Substitutions in a nanobody against alkyl hydroperoxide reductase subunit F

The target was an alkyl hydroperoxide reductase F subunit domain protein from Gammaproteobacteria.

Target sequence: MLDQNIKTQLKAYLERLESPIELVAALDESDKAAQIKELVTEIAELSDKVTARFDGNNTRRPSFGVAKAGEQPRVFFAGLPMGHEFTSLILALLQVSGYAPKVSDEVLKPD

Starting nanobody, numbered sequentially along the chain: QVQLVESGGGLVQAGGSLRLSCAASGLTSSIGSVAWFRRAPGKEREFVAAINWLLGPTYYADSVKGRFTISRDHAKNTVSLQMNSLRPEDTAVYYCAAERGDSALIPTGDEDYDYWGQGTRVTVSA

Computed backbone of the complex, before any changes:
Amino acid sequence: MLDQNIKTQLKAYLERLESPIELVAALDESDKAAQIKELVTEIAELSDKVTARFDGNNTRRPSFGVAKAGEQPRVFFAGLPMGHEFTSLILALLQVSGYAPKVSDEVLKPD
Amino acid sequence: QVQLVESGGGLVQAGGSLRLSCAASGLTSSIGSVAWFRRAPGKEREFVAAINWLLGPTYYADSVKGRFTISRDHAKNTVSLQMNSLRPEDTAVYYCAAERGDSALIPTGDEDYDYWGQGTRVTVSA
């Protein structure tokens, strides 16, 4: 599902994880659920700090949550987060792990 | 409006090093990736390296990986490309480019970049 360019970049982001995280899927039998299963599995293969579980109890199916290992999921995706939503997924993975992105001292100069 | 100005090009012998700089001004909107592209004589412009301006991850073309290092300096509004172990095939005009938006992923196509500098020439002699 993910091409090699995306995998390389995602792997670099996953090196920033502060703690192990879990992707906790709640699936039904839909085609979207199969795509979500493939996605979370591919992400887990990119880092030994990421595991995928398929015993999610979210009533919204298909979906998956992002959790610090051993905790309840804190962020949920109710669809396949591709395109613009992939940035949201990357940020969720980092933040849930405990990575605090530096508050950017933006050097952008307003007009 | 965004303006990008490259500097640091020149003539260098194979095996040598150069450091390119891209000075950015007029950054009044979100900037995603800042990249270096290059165009050798008779060839199409190709991706060299990029960095996500806010988040920091980098991405390199296979042909330069391990030899080139891209970095950013928010205080100076600059992106730099350290080029080591230069080869004659690195000879090209090098362009700085910036992507509008807030994506975490670095695109590698020149059509994905909205702002472009004028370029700086790098010549690597055998």

All structures and binding outcomes described here were predicted by computer rather than measured.

The first round made I106→Q in the nanobody's CDR3, which was predicted to be very harmful. I106 had formed a backbone hydrogen bond with target Q9, whereas the variant could not be placed reliably on the target. Glutamine offers the same backbone, so the branched, nonpolar side chain may have helped hold the loop in shape.

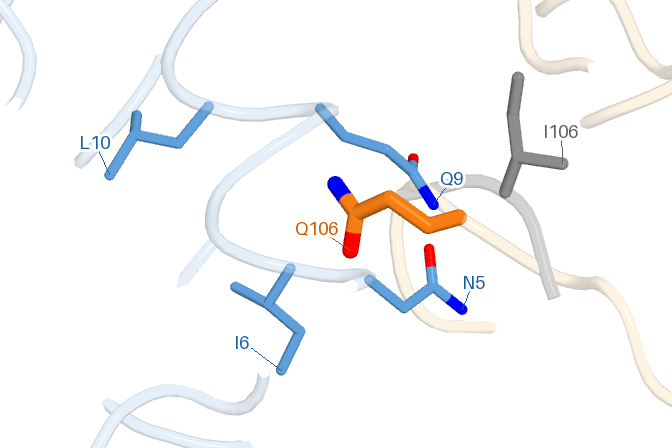
I106→Q overlaid on the earlier pose near target I6 and Q9, with the old side chain gray, the new one orange and target residues blue. Only one of the repeated predictions is pictured each time, with dashes for its possible hydrogen bonds; the discussion ignores those that don't recur across predictions.

Round 2 tried P57→Y/I106→D, in CDR2 and CDR3, and the variant was predicted to bind far worse. P57 had rested against target Y13 and R16, and I106 had bonded to Q9, but no dependable binding mode remained. Either the bulky ring or the new charge could have been responsible.

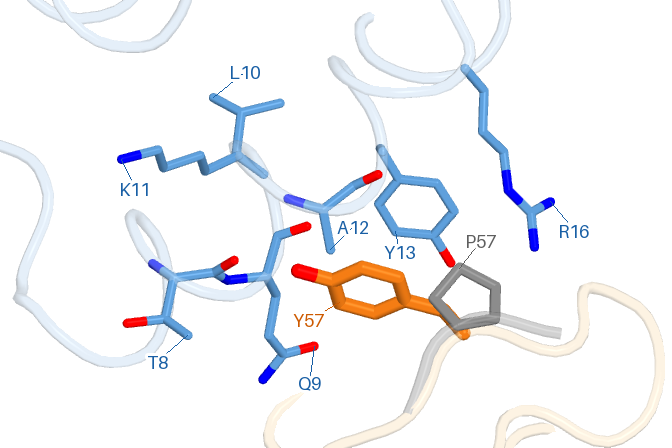
P57→Y overlaid on the earlier pose, near target Q9, A12, Y13 and R16.

With A104→H/I106→L in CDR3, the modelled interface deteriorated sharply in round 3. A104 had lain against target Y13, T87 and I90, making backbone hydrogen bonds with the first two, while the variant's placement was uncertain. Histidine may have been too large for so close an approach, although the leucine could also have contributed.

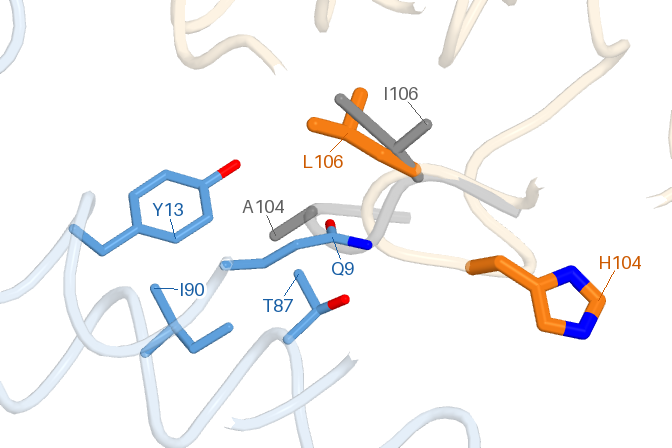
A104→H/I106→L superimposed on the earlier pose, with target Q9, Y13, T87 and I90.

Round 4 introduced L27→G/L105→D, in CDR1 and CDR3, a pair predicted to destabilize the complex severely. L27 had no lasting target contact, but L105 had nestled among target I6, Q9, F86 and I90. No convincing complex emerged. The cost of burying a carboxylate in that largely nonpolar patch was a likely cause, though neither substitution was tested alone.

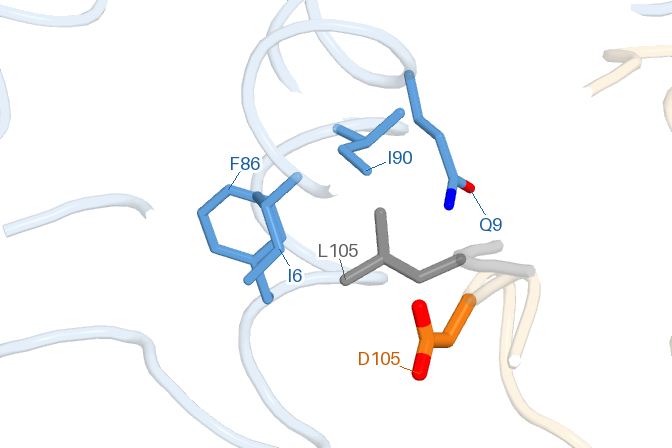
L105→D overlaid on the earlier pose, among target I6, Q9, F86 and I90.

In round 5, L105→H in CDR3 was predicted to be very harmful. Leucine's packing between the target helices gave way to an ill-defined arrangement. A flat, polar ring was probably a poor match for a patch that accommodated an aliphatic chain.

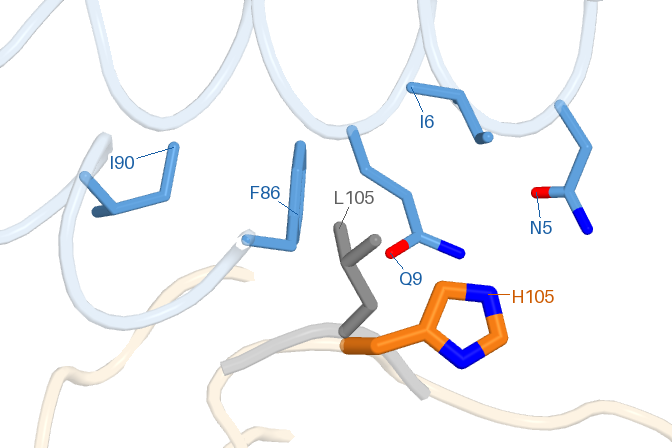
L105→H with target I6, Q9, F86 and I90.

Round 6 tested N52→L in CDR2, and predicted binding was far worse. N52 had only grazed target Y13, yet the leucine variant found no reliable position. So faint a contact did not explain the loss.

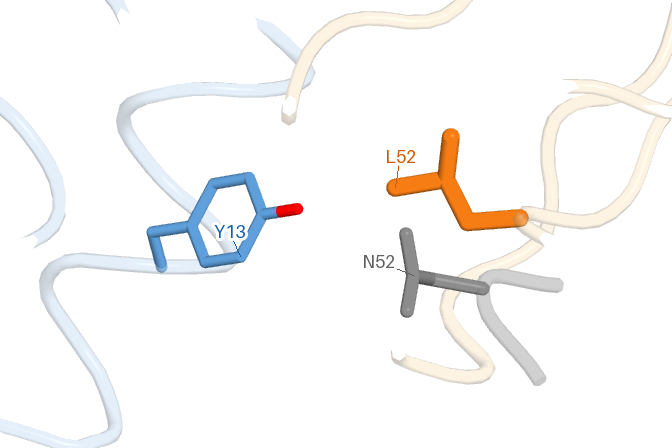
N52→L beside target Y13.

The substitution in round 7, S103→L in CDR3, was predicted to destabilize the complex greatly. Serine had made marginal contact with target T87, and the variant's orientation was unresolved. The contacts gave no clear reason, though a larger residue might have disturbed neighbouring binder A104. The starting design remained the incumbent, the best so far.

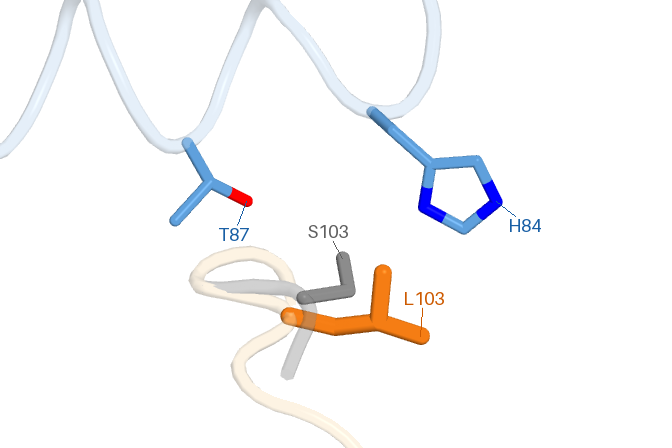
S103→L with target H84 and T87.

Round 8 made W53→F in CDR2, and the modelled interface improved. Tryptophan had merely brushed target L108, whereas phenylalanine packed against both V107 and L108. The nanobody shifted, and its A104 lost contact with target I90. The smaller ring apparently fitted better against this nonpolar stretch near the target's C-terminus. The variant became the incumbent.

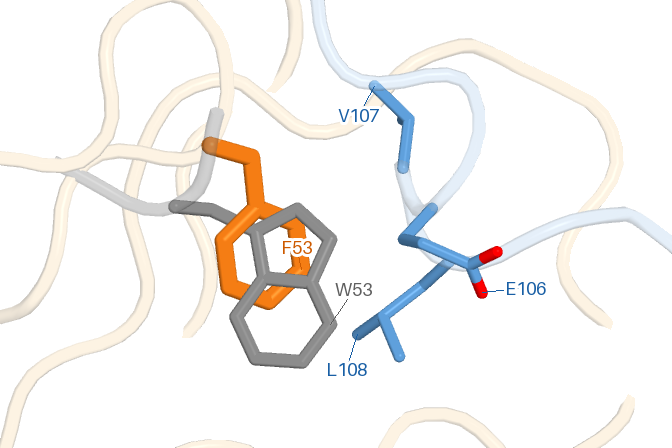
W53→F beside target E106, V107 and L108.

Round 9 added V34→M/L105→I, in CDR1 and CDR3, and the result was predicted to bind better than the incumbent. Position 34 gave up a glancing contact with target L108. I105 kept leucine's contacts with target Q9, F86 and I90, though not with I6 in this model. The patch thus still had an aliphatic partner, but the contacts did not explain the gain, and neither substitution could be credited alone. Both were carried forward.

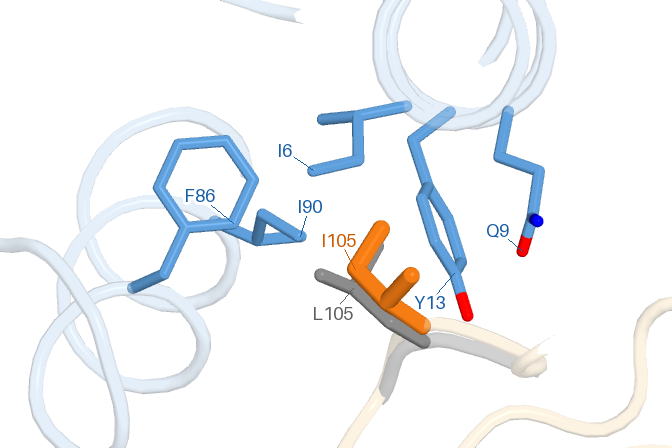
L105→I among target I6, Q9, Y13, F86 and I90.

In round 10, L54→R in CDR2 was predicted to be harmful. Leucine had lightly touched target T87, K102 and V103, and arginine was just as loosely associated with T87, L91 and V103. The new charge gained no salt bridge and may have been ill suited to its mostly nonpolar neighbours.

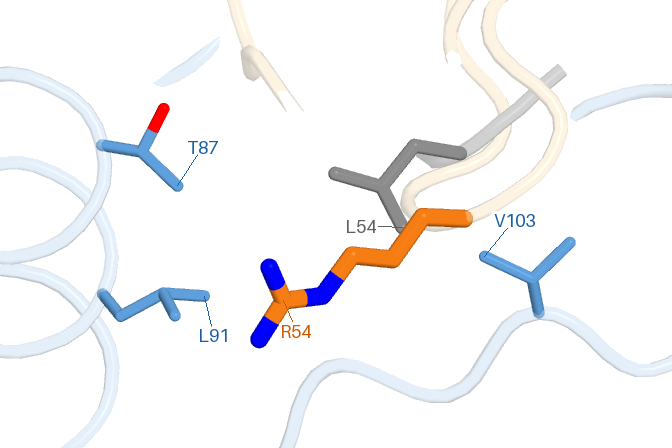
L54→R with target T87, L91 and V103.

Round 11 tried L54→S at the same site, and the modelled interface deteriorated. Serine sustained none of leucine's light contacts. Together with the arginine result, this suggested that a nonpolar side chain was useful even at the fringe of the interface.

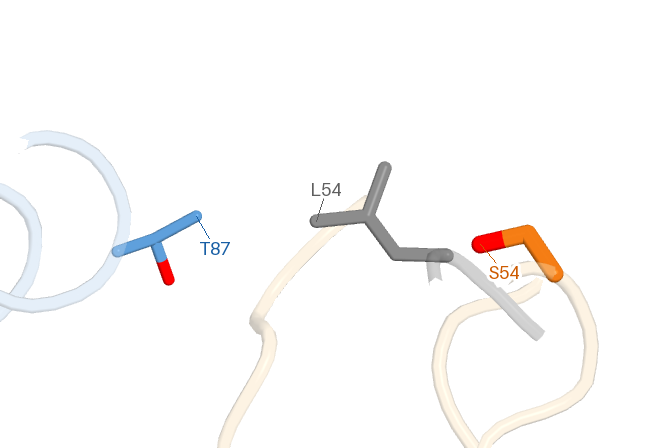
L54→S near target T87.

I106→N in CDR3 followed in round 12 and was predicted to bind far worse. The incumbent's backbone hydrogen bond with target Q9 was replaced by no trustworthy arrangement at all. As with glutamine, a polar amide seemed unable to give the loop the support that isoleucine did.

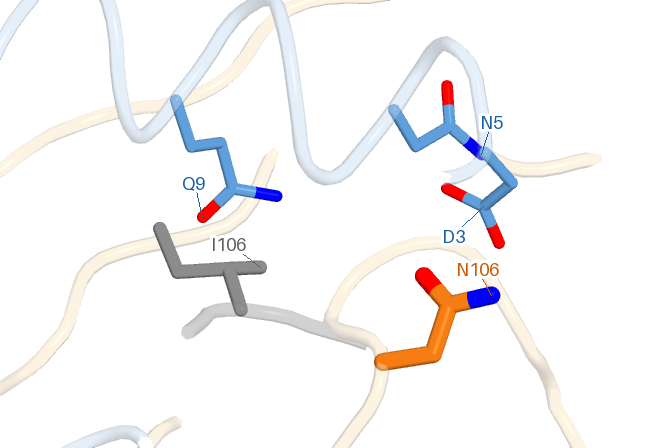
I106→N superimposed on the earlier pose, near target D3, N5 and Q9.

Round 13 combined L55→E/S103→L, in CDR2 and CDR3, and was predicted to destabilize the complex greatly. L55 had packed against target Y13 and L91, with a backbone hydrogen bond to R16. Glutamate lost L91 but kept the others, adding a salt bridge with R16, contacts with P101 and V103, and a hydrogen bond to the K102 backbone. Binder L103 leaned on target H84, to which binder D102 gained a hydrogen bond. These additions did not rescue the design. Since S103→L had already fared badly alone, the glutamate's own effect was unclear.

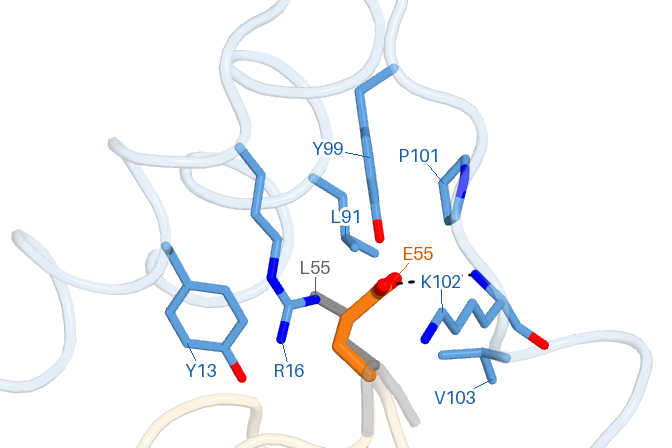
L55→E with target Y13, R16, L91, P101, K102 and V103.

In round 14, A104→W/I105→L in CDR3 made the modelled interface deteriorate severely. A104 had sat against target Y13 and T87, and I105 against Q9, F86 and I90, but the variant had no well-defined binding mode. Leucine had been accommodated at 105 earlier, so crowding by tryptophan was the likelier cause.

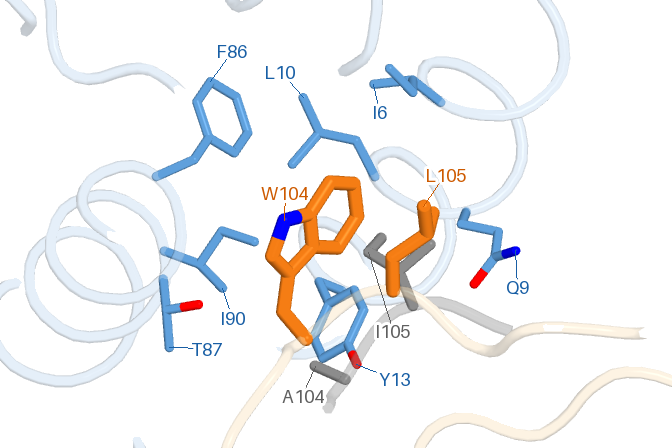
A104→W/I105→L with target Q9, Y13, F86, T87 and I90.

Round 15 made L55→P in CDR2, which was predicted to be very harmful. Proline preserved the backbone hydrogen bond with target R16 but exchanged leucine's packing against Y13 and L91 for contact with P101. A new hydrogen bond between binder N52 and target Y13 did not compensate. Proline probably lacked the reach to span the two helices, and may also have strained the loop.

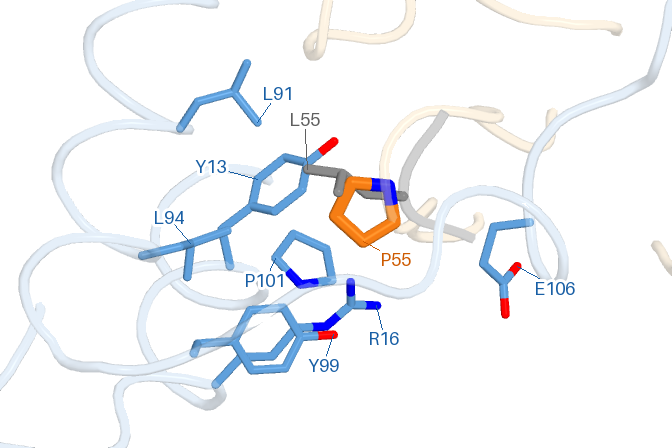
L55→P near target Y13, R16, L91 and P101.

Round 16 introduced P57→G in CDR2 and was predicted to be helpful. Proline had rested on target Y13, whereas glycine only skimmed Y13 and R16. Elsewhere, the nanobody's framework residue H74 regained a contact with target V107 seen in the starting design. A more flexible loop may have let the nanobody settle better as a whole. This variant became the incumbent.

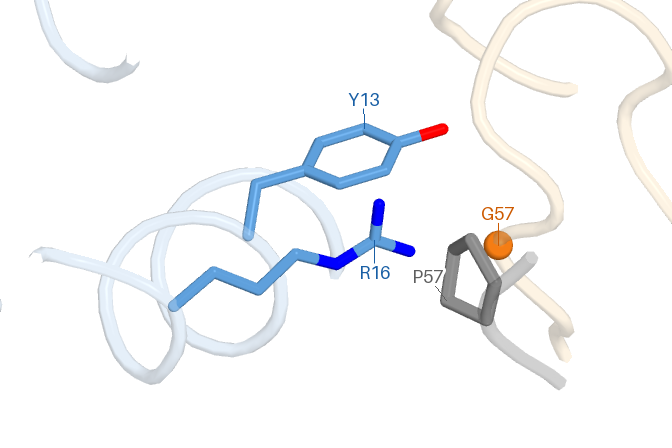
P57→G beside target Y13 and R16.

In round 17, G56→R in CDR2 was predicted to be harmless, with no clear gain. Both residues made only slight contact with target R16, although binder H74 lost its packing against target V107. The long side chain presumably found room outside the core of the interface. The incumbent was kept.

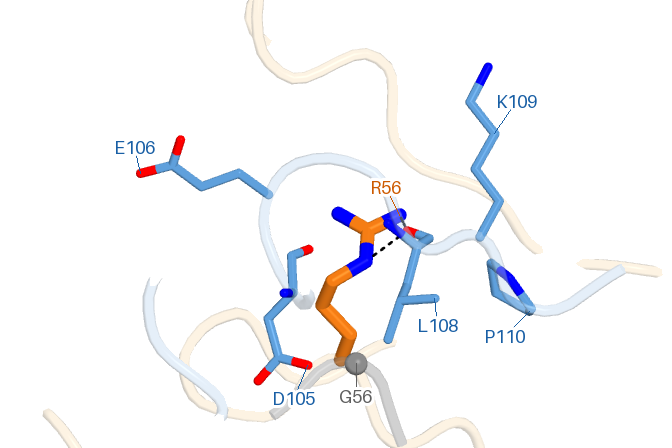
G56→R with target D105, E106, L108, K109 and P110.

Round 18 tested L54→T/L55→W in CDR2, and the variant was predicted to bind far worse. Threonine, like leucine, just reached target T87. Tryptophan retained the contacts with target Y13, L91 and R16 and added I90, L94 and P101. Binder L27, I31 and M34 came against target L108, while binder H74 left V107. The wider contact did not explain the loss; the large ring may have forced a poorer fit, or removing L54 may again have been costly.

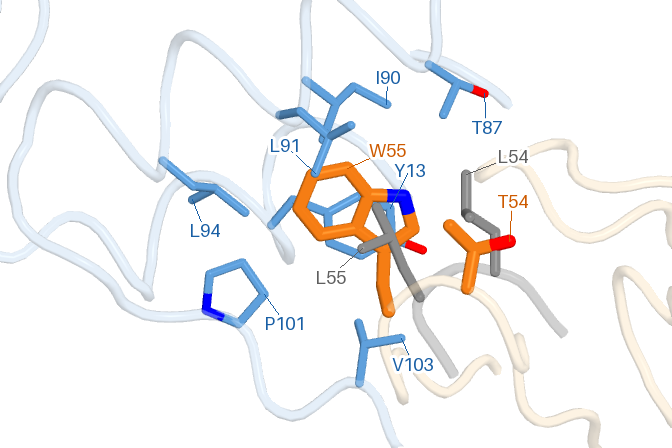
L54→T/L55→W among target Y13, T87, I90, L91, L94 and P101.

The best design overall came from round 16 and carried V34→M/W53→F/P57→G/L105→I. It was predicted to bind far better than the starting nanobody, with a confidently modelled interface.

Final sequence: QVQLVESGGGLVQAGGSLRLSCAASGLTSSIGSMAWFRRAPGKEREFVAAINFLLGGTYYADSVKGRFTISRDHAKNTVSLQMNSLRPEDTAVYYCAAERGDSAIIPTGDEDYDYWGQGTRVTVSA

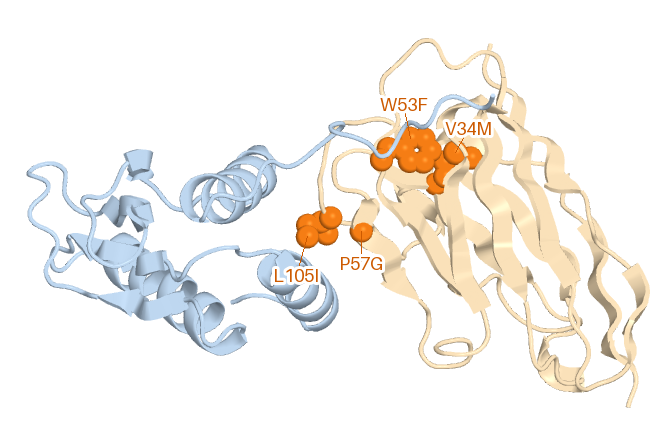
The final complex, with the target pale blue, the nanobody pale orange and side chains that differ from the start as orange spheres.

The predictions favored a binder that met the target's helices with modestly sized nonpolar side chains and backbone hydrogen bonds. In CDR3, this meant a small alanine at 104 against target Y13 and T87, an aliphatic residue at 105 against I6, Q9, F86 and I90, and isoleucine at 106, with its backbone bond to Q9. In CDR2, leucine at 55 bridged target Y13 and L91 and bonded to R16. Binder Y59 lay against target N5, T8 and Q9, and binder H74 against V107, though neither was varied.

Around that core, the predictions preferred phenylalanine to tryptophan at binder position 53 and glycine to proline at 57, and favored keeping N52, L54 and S103 despite their faint contacts. They disfavored polar or charged residues at 54, 105 and 106, leucine at 52 or 103, and proline at 55. Bulky rings at 55 and 104 also looked unfavorable, although they were tried only alongside other substitutions. Additional contacts alone were no guarantee of better predicted binding.